The target is a cystatin domain-containing protein from the bacterium Acinetobacter, and the stretch used here may be only one domain of it. Cystatins are best known as a family of cysteine protease inhibitors.

Target sequence: MNHAVGAWSAKKTPLLGSPVWKTFDEIFSKLLGCEYTLTAYYEQVVAGTHYCFEVEVKPIYPNAVNTTKWALVFKPLEGAAVLEGFYDTLPIK

The site is a mostly greasy surface with charges at its edges. One part runs from the end of a helix (Ile27, Lys30) through a loop (Leu31, Leu32, Gly33) into a strand (Cys34, Tyr36). Beside it lie Val57, Pro59 and Lys69 on neighboring strands, the loop residues Tyr61 and Pro62, and the strand from Val82 to Phe86.

The binder is a 90-residue helical miniprotein. Its second helix supplies most of the contacts, with Leu38, Leu41, His42, His45 and Met46 facing the target, while Asn5 and Phe9 on helix 1 reach Pro59, Tyr61 and Pro62.

Starting binder: MTKKNLYLFFKAQQNIIPEAAEKAYKAFERGDKSEFELYSLHFDHMVDIFEKEYKKFAKENPDDPDVKELAKMLKKAKKLKKNKEKLKKQ

This is the structural model for those sequences.
């Protein structure tokens, strides 16, 4: 499958009140054991939206070291967001 | 105090990790591909964190009697991982 129907955006900062937070929360609000902080995202508009979220991940204990991971998420025009992958390095070009 | 907080984290993972595996298994049984992938990826991620923190704890506290107990928990988590990976290949 061709992964680049639309181009991936440059890195974006999630603005307060923007709809990207809803999609992020749709995935990460279900996940226990770590704090997940959205720090940036990329998007690719294709009959819906592919997101690549840059996420700071902190296990829930004092002085835990934050690590950065990237989550590929597809939000269809209708229906629930789907987590497609969770990576230690940026998975898009 | 810090050791106590790390121990509570590890004990909490004893519940969180099997719960994620169970959610993935149940999603697989009902054919919910998106929920299966969500909890499968979450499970993998939490096991990786557990293993990383266990290795650090064991290196820093080699004589702590909890090292053996945590190793058993990690082994159990890795067995659950193998079982979950068999589902993905079906």
């Amino acid at each position: 499958m061709n992964h680049a129907v639309g181009a991936w955006s440059a890195k974006k900062t999630p603005l307060l009140g923007s709809p990207v937070w809803k999609t992020f929360d749709e995935i990460f609000s279900k996940l226990l054991g770590c704090e997940y902080t959205l720090t940036a995202y990329y998007e690719q508009v294709v009959a819906g939206t592919h997101y690549c979220f840059e996420v700071e991940v902190k296990p829930i204990y004092p002085n835990a070291v934050n690590t950065t991971k990237w989550a590929l998420v597809f939000k269809p025009l209708e229906g629930a967001a789907v987590l497609e992958g969770f990576y230690d390095t940026l998975p898009i070009k | 105090m810090t050791k106590k907080n790390l121990y509570l984290f590890f004990k909490a993972q004893q519940n969180i990790i099997p719960e994620a595996a169970e959610k993935a298994y149940k999603a697989f049984e009902r054919g919910d591909k998106s929920e299966f992938e969500l909890y499968s990826l979450h499970f993998d991620h939490m096991v990786d964190i557990f293993e990383k923190e266990y290795k650090k704890f064991a290196k820093e506290n080699p004589d702590d009697p909890d090292v053996k107990e945590l190793a058993k928990m990690l082994k159990k988590a890795k067995k659950l991982k193998k079982n979950k990976e068999k589902l993905k290949k079906q």

Every structure here is a computed model, and every verdict on binding is a prediction drawn from one, not a measurement.

The first design carried H42N, in the middle of helix 2. His42 had packed against the target's Leu31 and Leu32 and hydrogen-bonded to the backbone of Leu32. Predicted affinity for the target after H42N: improved. Asn42 kept the backbone hydrogen bond and the Leu31 contact, while the binder's Ile16, Glu19 and Lys23 now touched Leu32. A smaller polar side chain probably left helix 1 more room there. H42N was carried forward.

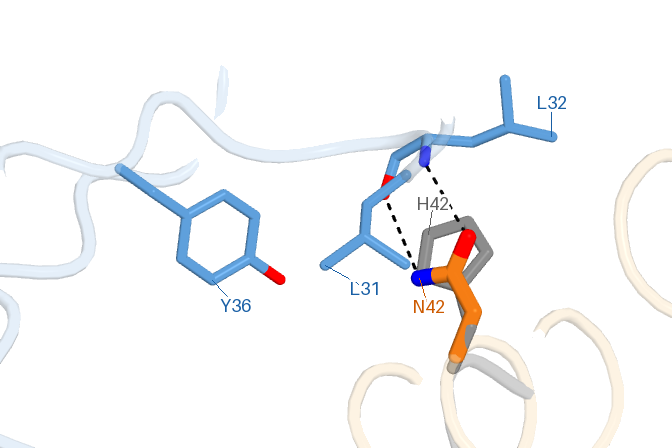
Close-up of H42N beside the target's Leu31, Leu32 and Tyr36, with the old side chain in gray, the new one in orange and target residues in blue. Here and below, any dashes link polar atoms that lie close in one sampled model; only those that persist from model to model count as bonds in the text.

The next design changed the same position again, with N42F. Asn42 had been touching the target's Leu31 and hydrogen-bonding to the backbone of Leu32. N42F seemed to diminish affinity, by the model's prediction. The new side chain could not be placed reliably, so its contacts are unknown, but phenylalanine cannot make a side-chain hydrogen bond like asparagine's. The running best kept Asn42.

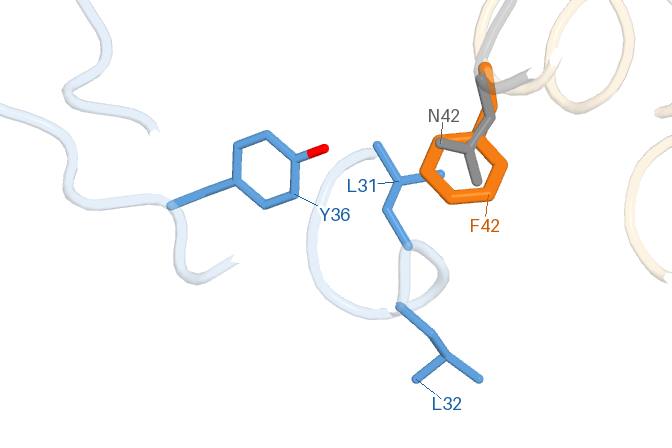
Close-up of N42F beside the target's Leu31, Leu32 and Tyr36.

Then came K23R + L38P. Lys23, on helix 1, had rested on the target's Leu32; Leu38, on helix 2, had packed among Ile27, Lys30, Leu31 and Leu83. The pair was predicted to make binding much weaker. The model gave no trustworthy position for either residue. Proline tends to disrupt a helix, which may be the main trouble, though the two mutations were not separated here. Neither was kept.

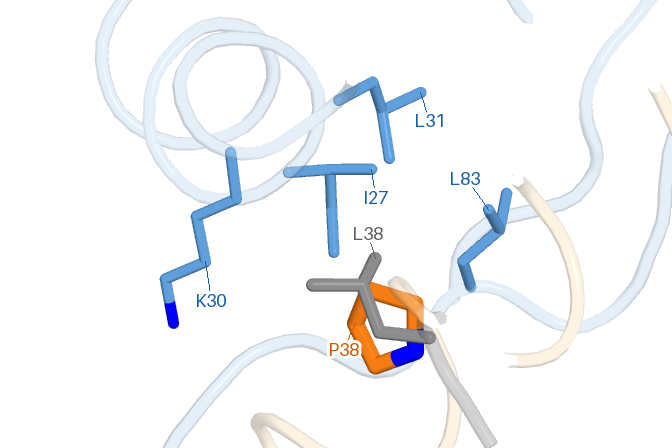
Close-up of L38P beside the target's Ile27, Lys30, Leu31 and Leu83.

N42W + H45M altered two neighbors on helix 2. Asn42 held the Leu31 and Leu32 contacts described above, and His45 hydrogen-bonded to the target's Tyr36 while packing on Tyr36, Lys69 and Phe86. Predicted affinity after N42W + H45M: reduced. Without a dependable pose, the blame cannot be divided, though tryptophan's bulk may have fitted poorly where asparagine had sat. The running best was unchanged.

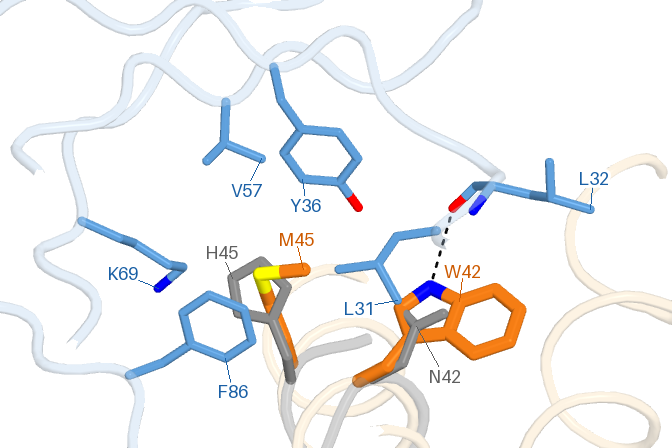
Close-up of N42W and H45M beside the target's Leu31, Leu32, Tyr36, Val57, Lys69 and Phe86.

L38V + H45D shortened Leu38, which packed on the target's Ile27, Lys30, Leu31 and Leu83, and put an acid in place of His45 beside Tyr36, Lys69 and Phe86. Together they seemed to diminish affinity in the prediction. The modelled interface was too uncertain to read. Lost greasy surface at 38 is one plausible cause, and a charge near Phe86 another. Both mutations were dropped.

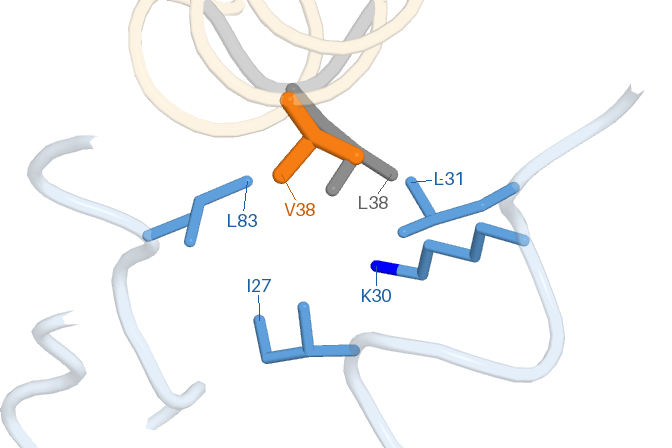
Close-up of L38V beside the target's Ile27, Lys30, Leu31 and Leu83.

L38M + L41M swapped two leucines for methionines. Leu38 had the contacts just listed, and Leu41, one turn further along helix 2, packed on the target's Leu83, Glu84 and Gly85. The pair was predicted to make binding no different. Met41 kept all its contacts and Met38 lost only Ile27, as might be expected from a flexible, greasy side chain of similar size. With no gain, the leucines stayed in the running best.

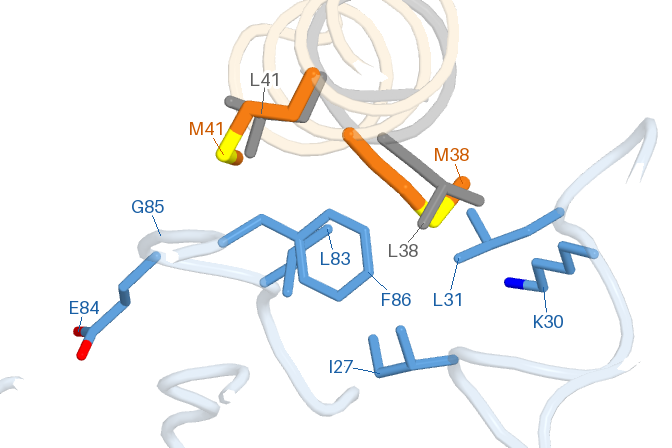
Close-up of L38M and L41M beside the target's Ile27, Lys30, Leu31, Leu83, Glu84, Gly85 and Phe86.

S34D + L38A came next. Ser34, near the start of helix 2, lightly touched the target's Ala81 and Val82, and Leu38 filled its usual greasy spot. Predicted affinity after S34D + L38A: reduced. No clear pose emerged. Alanine offers far less greasy surface than leucine, which could account for some of the loss, but Asp34 may share the blame. The running best stood.

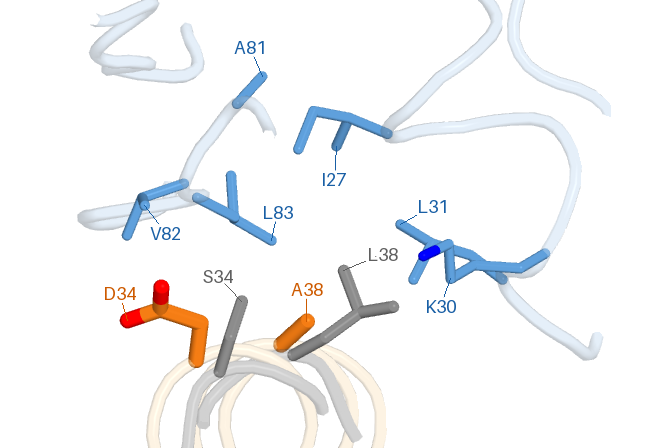
Close-up of S34D and L38A beside the target's Ile27, Lys30, Leu31, Ala81, Val82 and Leu83.

A20D placed an acid on helix 1, where Ala20 had only grazed the target's Leu32. A20D seemed to diminish affinity sharply, according to the model. The new residue had no reliable placement. A likely reason is that a charge so close to a greasy leucine gains nothing and gives up contact with water. Ala20 remained.

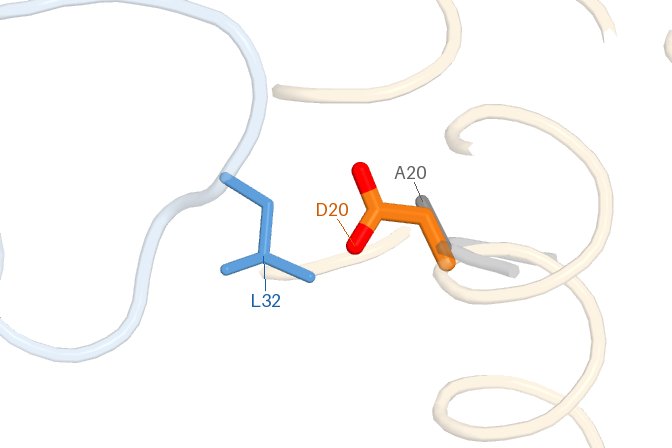
Close-up of A20D beside the target's Leu32.

K3P lay near the start of helix 1, where Lys3 had no steady contact with the target. K3P was predicted to make binding stronger. Pro3 made no steady contact either, and the nearby Asn5 even lost a hydrogen bond to the backbone of the target's Pro62, so the contacts do not explain the gain. K3P joined H42N in the running best.

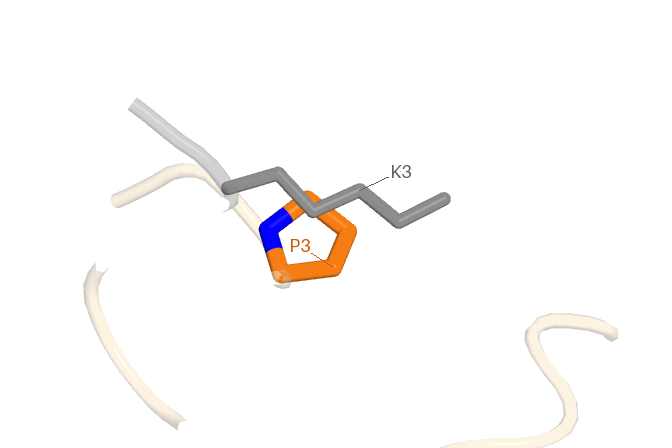
Close-up of K3P, with no target residue close enough to be drawn.

F9D replaced an aromatic residue on helix 1 that had packed on the target's Pro59 and Tyr61. Predicted affinity after F9D: reduced. Asp9 was far from idle: it touched Tyr61, Pro62 and Asn63, and hydrogen-bonded to both the side chain and backbone of Asn63. Those polar contacts probably did not repay the loss of a greasy ring against Pro59. Phe9 stayed.

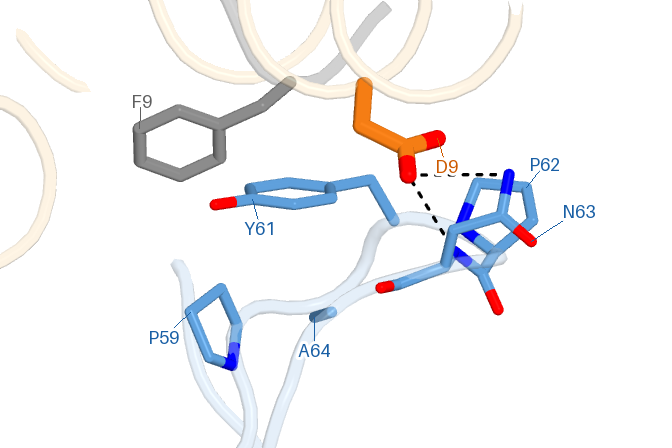
Close-up of F9D beside the target's Pro59, Tyr61, Pro62, Asn63 and Ala64.

H45L tested position 45 alone. In the running best, His45 hydrogen-bonded to the target's Tyr36 and Lys69 and packed on both, as well as on Val57 and Phe86. H45L seemed to leave affinity intact, as predicted. Leu45 gave up the hydrogen bonds and Val57 but still packed on Tyr36, Lys69 and Phe86, so greasy contact may have made up for the lost polar ones. His45 was retained.

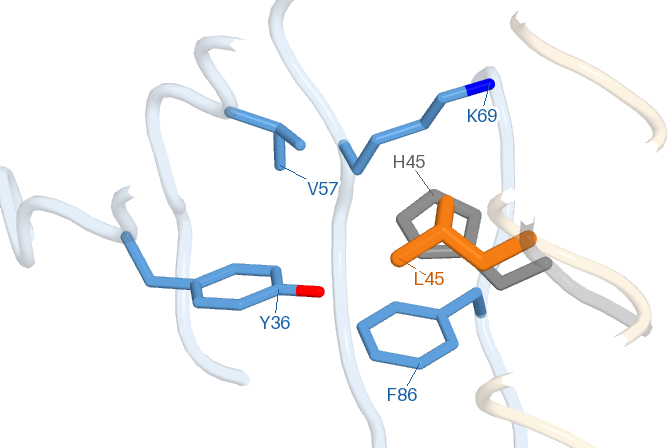
Close-up of H45L beside the target's Tyr36, Val57, Lys69 and Phe86.

L41V trimmed the helix 2 leucine that packed on the target's Leu83, Glu84 and Gly85. The mutation was predicted to make binding stronger. Val41 held on to Leu83 and Gly85 and exchanged Glu84 for Phe86. A slightly smaller side chain may simply fit better against this strand. L41V was carried forward with H42N and K3P.

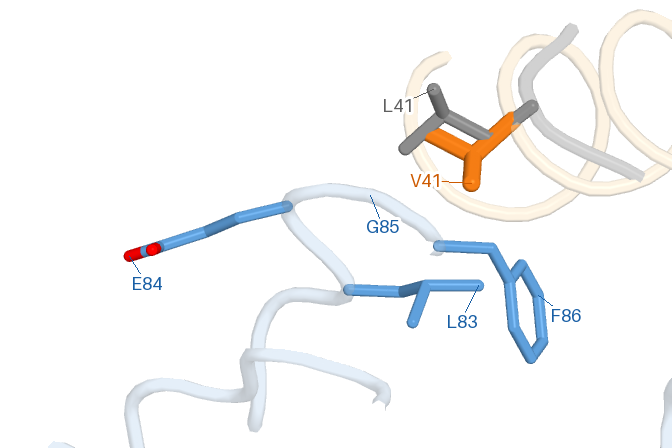
Close-up of L41V beside the target's Leu83, Glu84, Gly85 and Phe86.

N42I returned to the asparagine that touched the target's Leu31 and hydrogen-bonded to the backbone of Leu32. Predicted affinity after N42I: greatly reduced. Ile42 still packed on Leu31, but the hydrogen bond was gone, and Glu19 and Lys23 no longer reached Leu32. Leaving that backbone without its polar partner is the likely cost. Asn42 stayed.

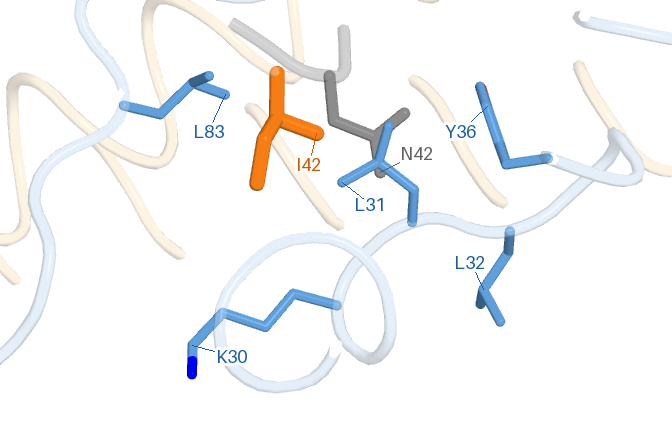
Close-up of N42I beside the target's Lys30, Leu31, Leu32, Tyr36 and Leu83.

N5H changed a helix 1 residue that only brushed the target's Tyr61, Pro62 and Asn63. N5H seemed to leave affinity intact in the prediction. His5 had no steady contact with the target, which suggests that the original light touches counted for little. Asn5 was kept.

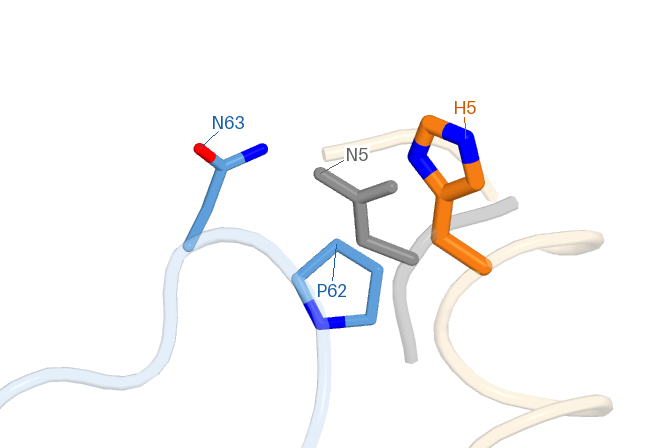
Close-up of N5H beside the target's Pro62 and Asn63.

I49L moved a single methyl branch on helix 2, where Ile49 lightly touched the target's Cys34, Val57, Pro59 and Lys69. The swap was predicted to make binding weaker. Leu49 kept all of those contacts except Val57. The change in shape may matter, but the difference in contacts is too small to be sure. Ile49 remained.

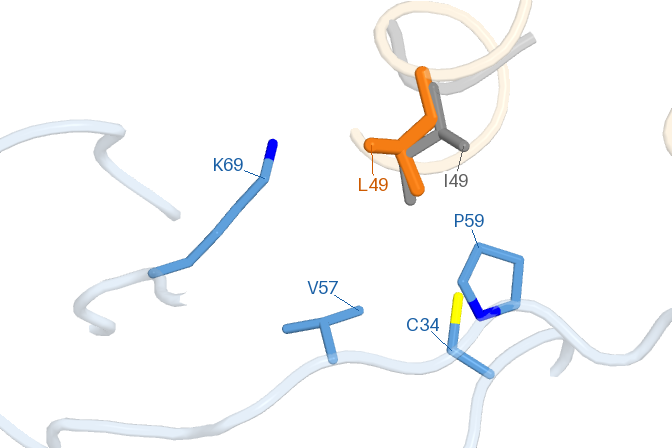
Close-up of I49L beside the target's Cys34, Val57, Pro59 and Lys69.

M1Q + M46F touched both ends of the interface. Met1 packed on the target's Tyr61, and Met46, on helix 2, packed on Leu32. Predicted affinity after M1Q + M46F: reduced. Gln1 moved to Asn63, and Phe46 shifted to Gly33 and Cys34. Each mutation gave up a greasy contact, but the pair does not show which one mattered. Both methionines stayed.

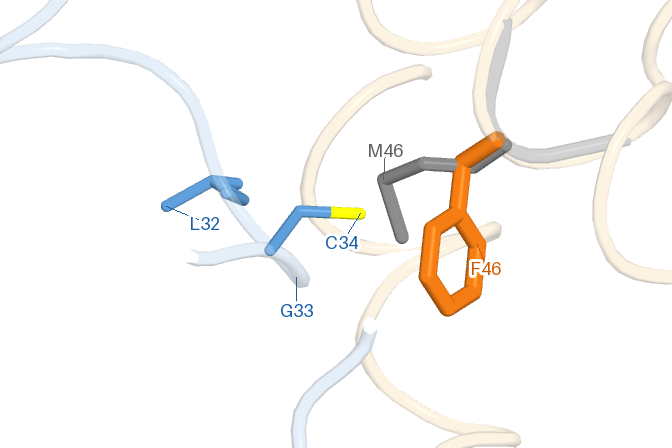
Close-up of M46F beside the target's Leu32, Gly33 and Cys34.

K23R + E37Q paired helix 1 with helix 2. Lys23 packed on the target's Leu32, and Glu37 barely met Leu83. Together they seemed to enhance affinity, by prediction. Arg23 kept the Leu32 contact, while Gln37 gained a hydrogen bond to the backbone of Leu83. That new bond is a plausible contributor, but neither mutation was tried alone. Both entered the running best.

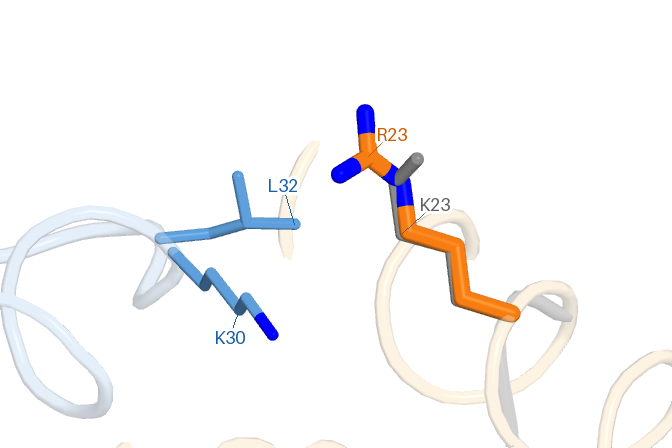
Close-up of K23R beside the target's Lys30 and Leu32.

That design, carrying K3P, K23R, E37Q, L41V and H42N, was the overall best, and its binding was predicted to be far stronger than the starting binder's.

Final binder: MTPKNLYLFFKAQQNIIPEAAERAYKAFERGDKSEFQLYSVNFDHMVDIFEKEYKKFAKENPDDPDVKELAKMLKKAKKLKKNKEKLKKQ

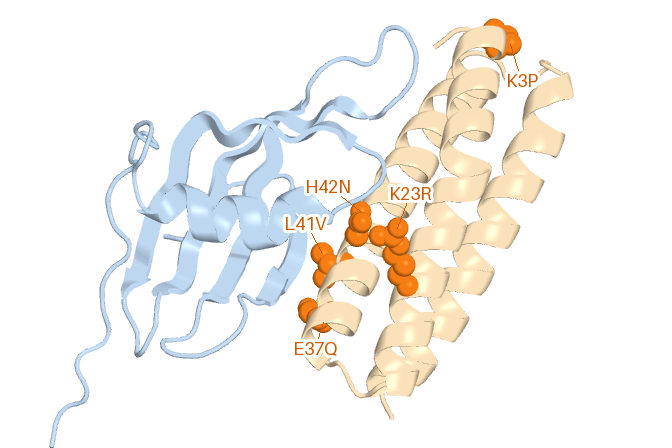
The whole final complex, with the target in pale blue, the binder in pale orange and the side chains that differ from the start as orange spheres.

What does this target want from a binder? The predictions favor a greasy helix face with a few well-placed polar groups. At 42, asparagine was favored: it reaches the backbone of the target's Leu32, and isoleucine and phenylalanine both did worse there. At 38, a long, flexible greasy side chain looks best. Leucine and methionine held up, while valine, alanine and proline appeared only in weaker pairs, so that lesson is tentative. At 41, valine was favored over leucine against Leu83 and Gly85.

At 45, histidine and leucine were equally acceptable beside Tyr36, Lys69 and Phe86. Position 9 favors an aromatic ring against Pro59 and Tyr61 over an acid, and 49 favors isoleucine over leucine. Arginine at 23 with glutamine at 37 was favored as a pair, and proline at 3 helped for reasons the contacts do not show. Position 5 seems free to vary.

The clearest thing to avoid is an acid at 20, near Leu32. Greasy replacements at 42 are also best avoided, since they give up its hydrogen bond to the target's backbone.